Side-chain replacements in a nanobody modelled against ribosomal protein bS16

Target, small ribosomal subunit protein bS16 from Acidobacteriota: MLAIRLARQGTSKKPFYRVLLLEKSSARNGRSLEILGTYNPVPNPALIDLNVERIEYWRSHGAQVSDTVANLLRRVKERATAAPAA

Starting nanobody (VHH), the first working design: QVQLVESGGGLVQAGGSLRLSCAVSGRTLDIPIYGWFRQAPGKEREFVAGIFVHSGKTYVADSAKGRFTISRDNAKNSVYLQMDSLKPEDTALYYCAASLDLVPLEPLSTSDIDYWGQGTQVTVSS

Modelled complex:
């Protein structure tokens, strides 16, 4: 029913992605219900800005988290445990 | 369009504290980064602190580390700068800033900023 996935930022001069809560039956640029984060893969290290608590809330209530978003969640958690304060 | 309006500046004695507020209005859903900059007379505008909107992760410039804290209240569309242990060298015009791009905060450059507030004056007397 609900899904959490990436969507490309269409108007930015520097492309990056939004992490969106969507109705699964929506078309490609369907109505987003909530913005849960942003991701910019260009910098090194990549910038990942996620509302992890809110994403986990929706996942626990049945939202389908895409493999790509699951990867971002894993990477954020690894950075938090591997690099104190950074 | 996004509008940023700072408030909370004033005159304070060294060692004192101030809290600056930035009211954010307009199309704010696409903004990933807010920050504070400052400009003392005769100097370039310099980065003070920045915050990533979704994680709430913050970065503070070395000159202010341990003394200043940036925060955001999503419900009120407001960004704050808590300034403690103020020094005369903190005297400056303080600007709220927003970037439409997700970029590094160490340092956040003025060239990364898409919207500026009008500024609020902070004066720290000895």
């Amino acid at each position: 029913m609900l899904a959490i996935r990436l969507a490309r930022q269409g108007t930015s001069k520097k492309p990056f992605y939004r992490v969106l809560l969507l109705e699964k039956s929506s078309a490609r640029n369907g109505r987003s219900l909530e913005i849960l984060g942003t991701y910019n893969p260009v910098p090194n290290p990549a910038l990942i800005d996620l509302n992890v608590e809110r994403i986990e809330y929706w996942r626990s209530h049945g939202a389908q988290v895409s493999d790509t978003v699951a990867n971002l969640l894993r990477r954020v958690k690894e950075r938090a445990t591997a690099a104190p304060a950074a | 369009q996004v509008q940023l309006v700072e408030s909370g500046g004033g005159l304070v004695q060294a060692g004192g504290s101030l809290r600056l507020s930035c009211a954010v209005s307009g199309r704010t859903l696409d903004i990933p980064i807010y920050g504070w900059f400052r400009q003392a007379p005769g100097k370039e505008r310099e980065f003070v602190a920045g915050i990533f909107v979704h994680s709430g992760k913050t970065y503070v410039a070395d000159s202010a580390k341990g003394r200043f804290t940036i925060s955001r209240d999503n419900a009120k569309n407001s960004v704050y700068l808590q300034m403690d242990s103020l020094k005369p060298e903190d005297t400056a015009l303080y600007y709220c800033a927003a970037s439409l791009d997700l970029v590094p905060l160490e340092p956040l450059s003025t060239s990364d900023i898409d919207y500026w507030g009008q500024g609020t004056q902070v004066t720290v007397s000895s």

The site lay mainly on target strands carrying Phe16, Arg18, Ile35 to Asn40, Leu47, Asp49 and Leu50. The binder's CDR1 reached target Arg18, its CDR2 gathered around target Asp49, and its CDR3 lay near target Phe16 and Asn40. Residues are numbered sequentially along each chain, not by an antibody scheme. All structures and binding outcomes were computed, and none was measured.

1. The first mutant combined p.Phe52Leu and p.Leu102Tyr. Binder Phe52 had rested on target Asp49, while Leu102 had packed against target Phe16, Thr38, Tyr39, Asn40 and Leu47, with a backbone hydrogen bond to Asn40. The mutant was predicted to bind far more weakly and had no reliable pose. Tyrosine may have been too bulky for so enclosed a position, although either replacement could have been responsible.

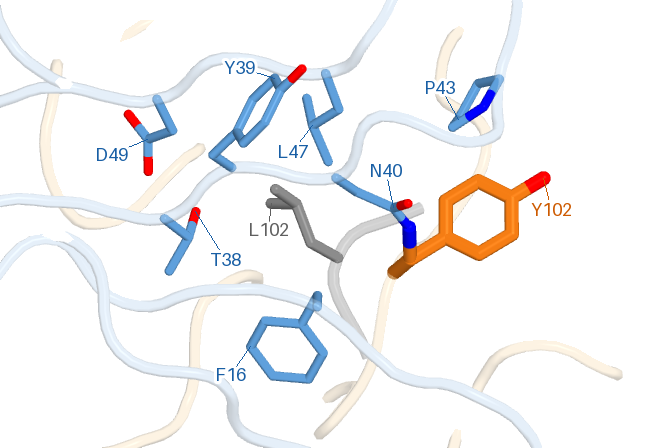
Replacement p.Leu102Tyr near target Phe16, Thr38, Asn40 and Leu47, with the old side chain gray, the new one orange and target residues blue. The close-ups each come from a single predicted structure, whose polar contacts are dashed; only those that persist from model to model count as bonds in the text.

2. In CDR3, p.Leu100Phe altered a residue that grazed target Phe16, and p.Pro104Ala one that packed against target Leu47. The calculation strongly disfavored the pair. No dependable complex emerged, perhaps because losing proline loosened the loop or because phenylalanine fitted poorly.

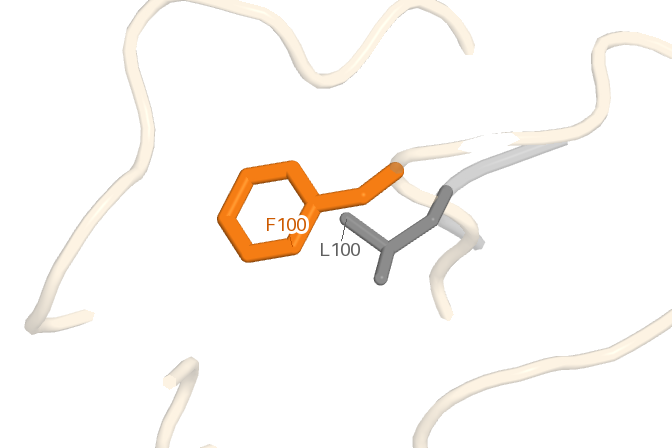
Replacement p.Leu100Phe, with no target residue near enough to be drawn.

3. Replacements p.Val53Tyr and p.His54Leu affected CDR2, where both original residues made backbone hydrogen bonds to target Asp49. His54 also covered target Ile35, Leu36, Gly37, Asp49 and Leu50. Predicted binding was much worse, and the binder could not be placed with confidence. Losing the flat ring at 54 or adding bulk at 53 may have unseated the loop.

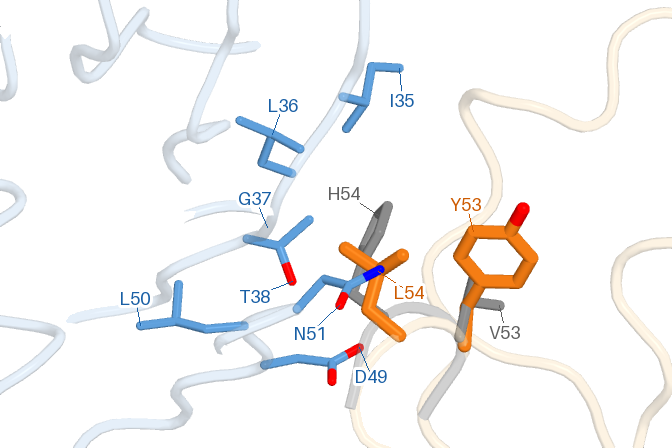
Replacements p.His54Leu and p.Val53Tyr beside target Ile35 to Thr38 and Asp49 to Asn51.

4. Alone, p.Leu102Ser shortened the side chain that lay among target Phe16, Thr38, Tyr39, Asn40 and Leu47. This mutant was predicted to bind more tightly and became the working design. Serine gave up packing on Tyr39 and Leu47 but kept the backbone bond to Asn40 and added a hydrogen bond to Thr38. Binder Asp101 now packed on target Phe16 and binder Asp112 formed a salt bridge with target Lys14, although Val53 lost its bond to target Asp49. A small polar residue probably let CDR3 settle more comfortably.

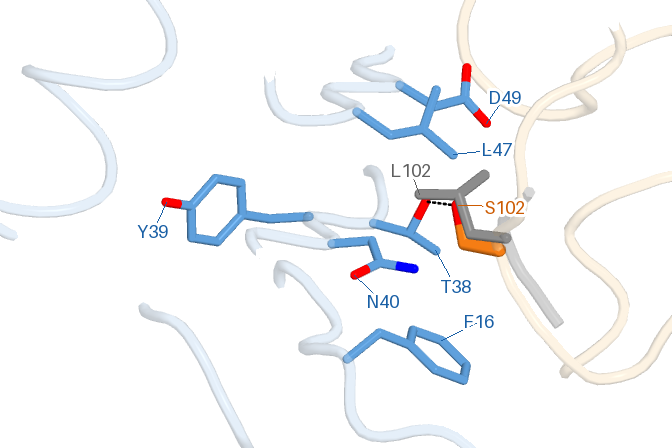
Replacement p.Leu102Ser among target Phe16, Thr38, Tyr39, Asn40 and Leu47.

5. Next, p.Leu100Ala was paired with p.Ser102Glu. Leu100 had only brushed target Phe16, whereas Ser102 had touched Phe16 and hydrogen-bonded to target Thr38 and Asn40. The mutant was predicted to bind far worse, with no trustworthy pose. A long, acidic side chain near target Asp49 was a plausible cause, but the alanine was not examined separately.

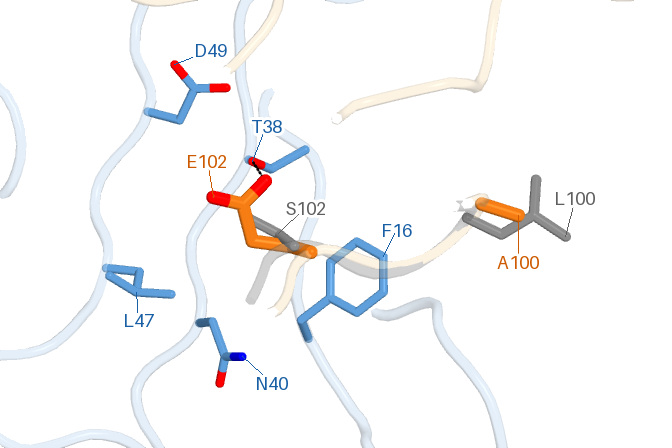
Replacements p.Ser102Glu and p.Leu100Ala, with target Phe16, Thr38, Asn40 and Asp49.

6. Replacement p.Ser102Tyr put an aromatic ring where serine had met target Phe16, Thr38 and Asn40. It was heavily disfavored by the calculation, which found no convincing arrangement of the chains. Tyrosine alone thus sufficed to undo the modelled complex, probably by crowding the backbone bond to Asn40.

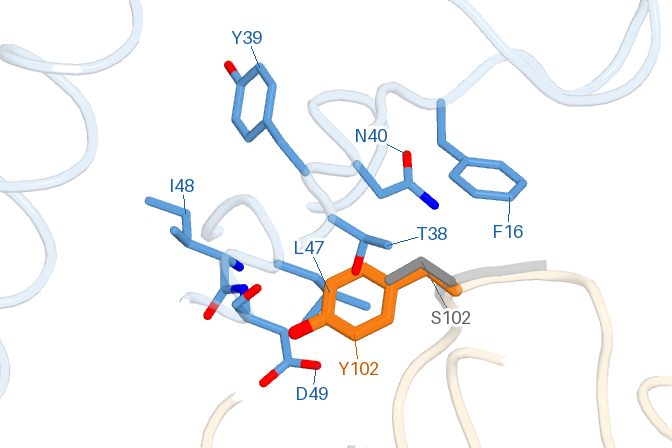
Replacement p.Ser102Tyr near target Phe16, Thr38 to Asn40 and Leu47 to Asp49.

7. This mutant carried p.Ser55Asn and p.Asp101Ile. Ser55 had hydrogen-bonded to target Asp49 through backbone and side chain, and Asp101 had lain against target Lys14 and Phe16. Weaker binding was predicted. The binder adopted a different pose, with Asn55 making no lasting contact and Ile101 packing on target Ile48, Val76 and Arg79. Loss of the serine's bonds, a new hydrophobic side chain, or both may have driven the move.

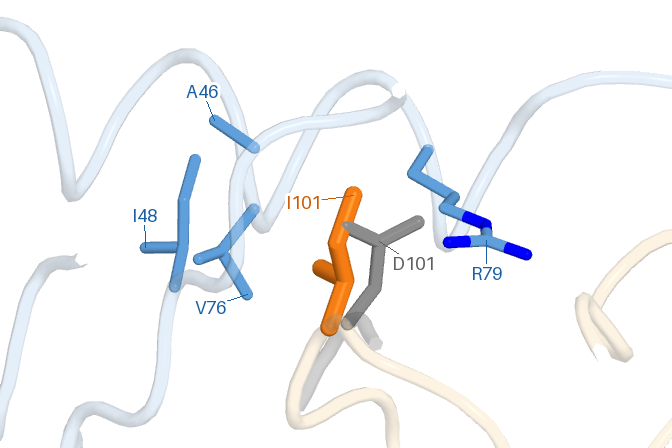
Replacement p.Asp101Ile near target Ile48, Val76 and Arg79, with the old binder laid onto the new pose.

8. Replacement p.Asp101Glu lengthened the acid beside target Lys14 and Phe16, while p.Asp112Lys reversed the charge that paired with Lys14. Predicted binding was essentially unchanged, and the working design was kept. Glu101 only skimmed Phe16 and Lys112 had no stable partner, suggesting that the salt bridge contributed little.

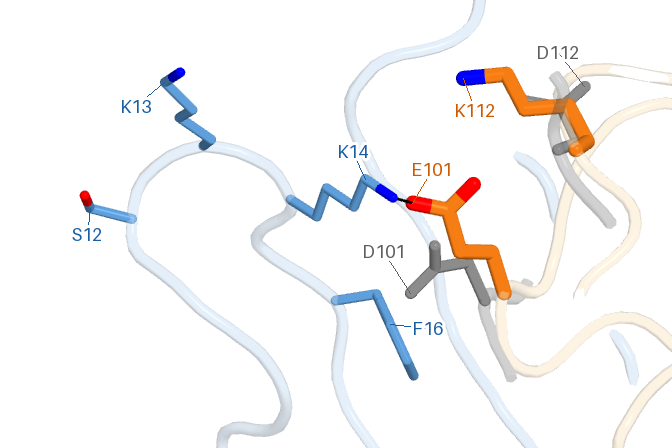
Replacements p.Asp101Glu and p.Asp112Lys, with target Lys13, Lys14 and Phe16.

9. With p.Leu100Asp, an acid replaced the leucine at the fringe of target Phe16. The calculation showed no clear preference, so the replacement was not retained. Asp100 made only slight contact with target Phe16 and Arg18, probably too little for its charge to matter.

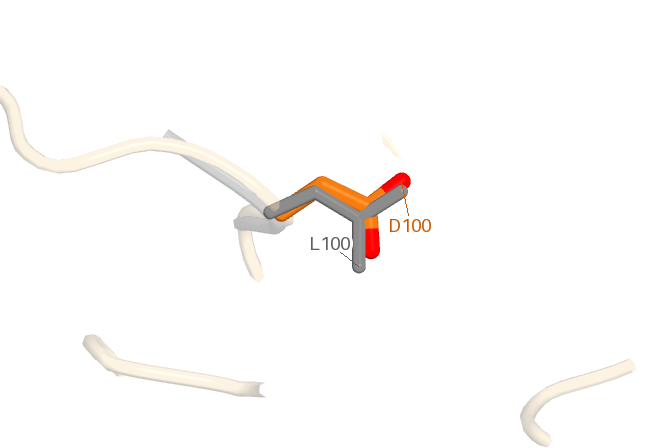
Replacement p.Leu100Asp, with no target residue close enough to be shown.

10. Two prolines were exchanged in p.Pro32Ile and p.Pro104Val. Pro32 had lightly touched target Thr38 and Asp49, and Pro104 now rested on target Pro43. The mutant was predicted to bind much more weakly, and its placement was unresolved. Both mutants lacking Pro104 had fared badly, hinting that it shaped CDR3, though neither isolated it.

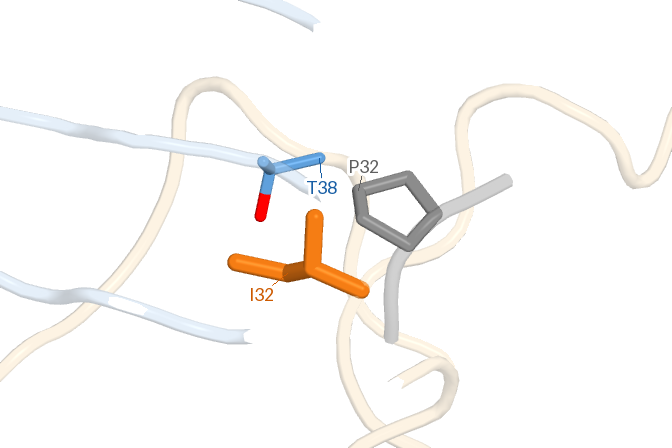
Replacement p.Pro32Ile beside target Thr38.

11. Replacement p.Pro32Leu changed only the CDR1 proline bordering target Thr38 and Asp49. The mutant was predicted to bind about as well as the working design and was set aside. Leu32 packed on target Phe16 and Thr38 while binder Asp101 lost its packing on Phe16, so gain and loss may have cancelled.

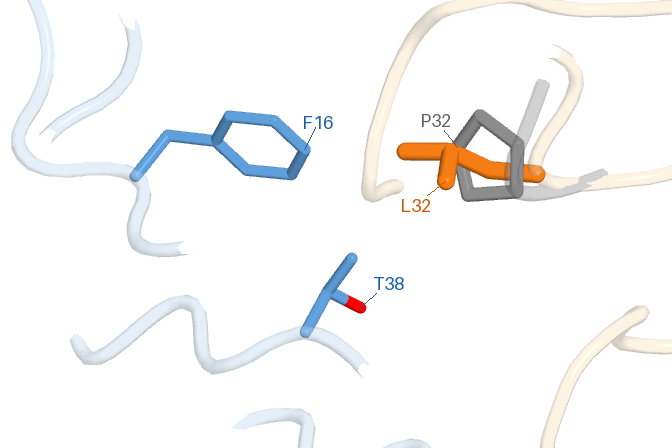
Replacement p.Pro32Leu beside target Phe16 and Thr38.

12. Replacements p.Asp30Ser and p.His54Tyr were made together. Asp30 by now only grazed target Arg18 and Ile35, while His54 still covered target Ile35 to Gly37, Asp49 and Leu50. The calculation favored this mutant, which became the working design. Ser30 formed a backbone hydrogen bond to Arg18. Tyr54 kept the histidine's contacts, including the backbone bond to Asp49, and also reached target Thr38 and Asn51. The larger ring may have covered the strands more fully, but the gain belonged to the pair.

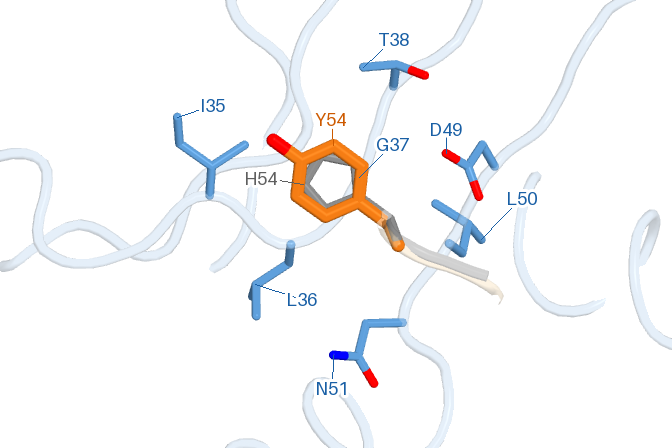
Replacement p.His54Tyr against target Ile35 to Thr38 and Asp49 to Asn51.

13. The next mutant joined p.Pro32Thr, at the edge of target Thr38 and Asp49, with p.Phe52Tyr, whose original ring packed on target Leu47 and Asp49. It was predicted to bind better, and both replacements were carried forward. Each new residue kept the same partners, and binder Asp101 lost its packing on target Phe16. The contacts therefore did not explain the improvement.

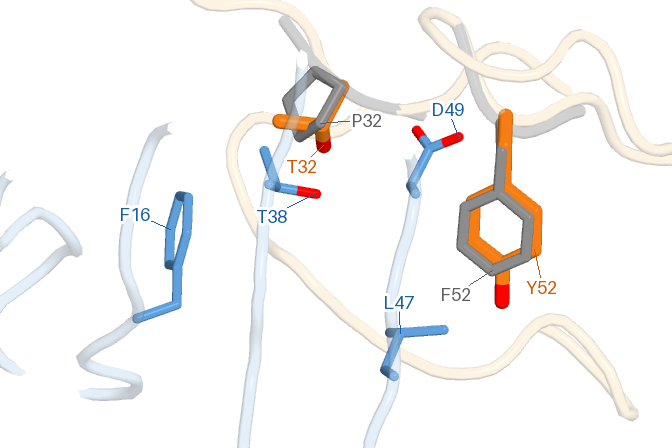
Replacements p.Phe52Tyr and p.Pro32Thr, with target Phe16, Thr38, Leu47 and Asp49.

14. In CDR1, p.Leu29Asp changed a residue that brushed target Ile35, and p.Ser30Asp one that hydrogen-bonded to target Arg18. Predicted affinity was similar, and the working design stood. Asp29 remained marginal, while Asp30 formed a salt bridge with Arg18. At this probably solvent-exposed edge, an ion pair seemed worth no more than a hydrogen bond.

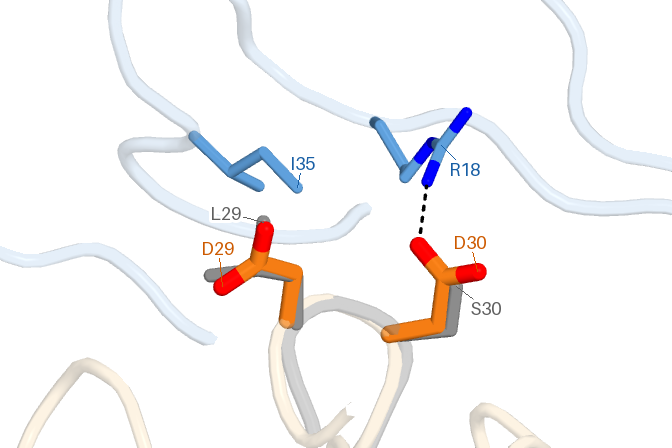
Replacements p.Ser30Asp and p.Leu29Asp near target Arg18 and Ile35.

15. Replacement p.Ser102His was combined with p.Ser111Trp. Ser102 had packed on target Phe16 and kept its backbone bond to target Asn40, whereas Ser111 had no persistent contact. The mutant was predicted to bind worse. His102 retained those contacts, hydrogen-bonded to target Thr38 and spread across target Tyr39 and Leu47 to Asp49; Trp111 remained unengaged. Binder Val53 regained its bond to Asp49, and Pro104 took over from Tyr52 against Leu47. The added contacts may have come with crowding, although an effect of tryptophan could not be excluded.

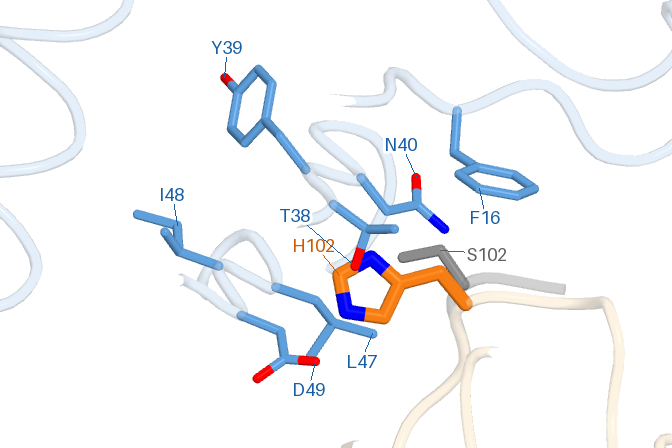
Replacement p.Ser102His among target Phe16, Thr38 to Asn40 and Leu47 to Asp49.

16. Replacements p.Leu29Asp and p.Asp101Glu altered residues lightly touching target Ile35 and target Lys14 and Phe16, respectively. Predicted binding hardly differed, and neither was adopted. Asp29 still grazed Ile35, and Glu101 added only glancing contacts with target Thr11 and Lys13, consistent with both positions being peripheral.

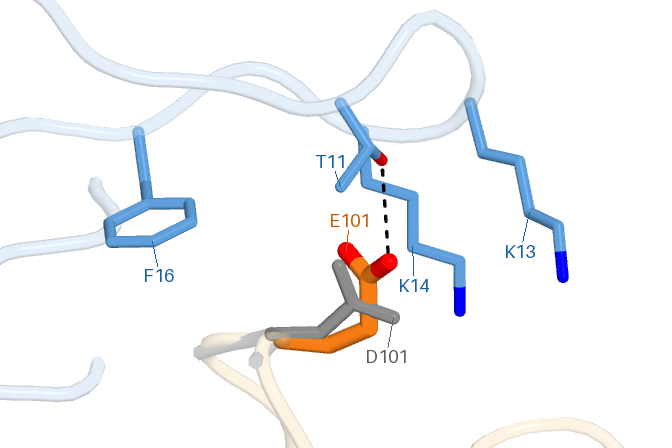
Replacement p.Asp101Glu near target Thr11, Lys13, Lys14 and Phe16.

The best design overall was mutant 13, carrying p.Asp30Ser, p.Pro32Thr, p.Phe52Tyr, p.His54Tyr and p.Leu102Ser. It had a confidently modelled interface and was predicted to bind far more tightly than the starting nanobody.

Final sequence: QVQLVESGGGLVQAGGSLRLSCAVSGRTLSITIYGWFRQAPGKEREFVAGIYVYSGKTYVADSAKGRFTISRDNAKNSVYLQMDSLKPEDTALYYCAASLDSVPLEPLSTSDIDYWGQGTQVTVSS

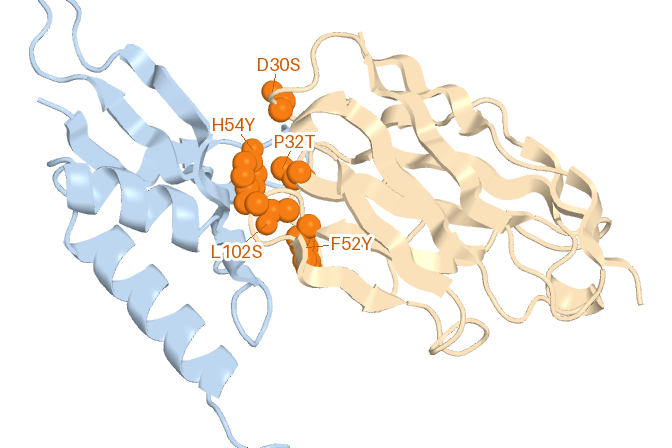
The whole final complex, with the target pale blue, the binder pale orange and side chains differing from the start as orange spheres.

The predictions favored a binder anchored by CDR2 around target Asp49: Tyr52 against target Leu47 and Asp49, a broad aromatic ring at 54 across target Ile35 to Thr38, and Ser55 supplying hydrogen bonds. In CDR3 they favored a small polar residue at 102, touching target Phe16 with its backbone bonded to target Asn40. Binder position 30 could meet target Arg18 with serine or aspartate, and position 32 accepted threonine or leucine, while extra acids and salt bridges at the rim brought no evident gain. The clearest thing to avoid was tyrosine at 102. Glutamate or histidine there, leucine at 52 or 54, and loss of Ser55 or Pro104 were also disfavored, though only in combination with other replacements.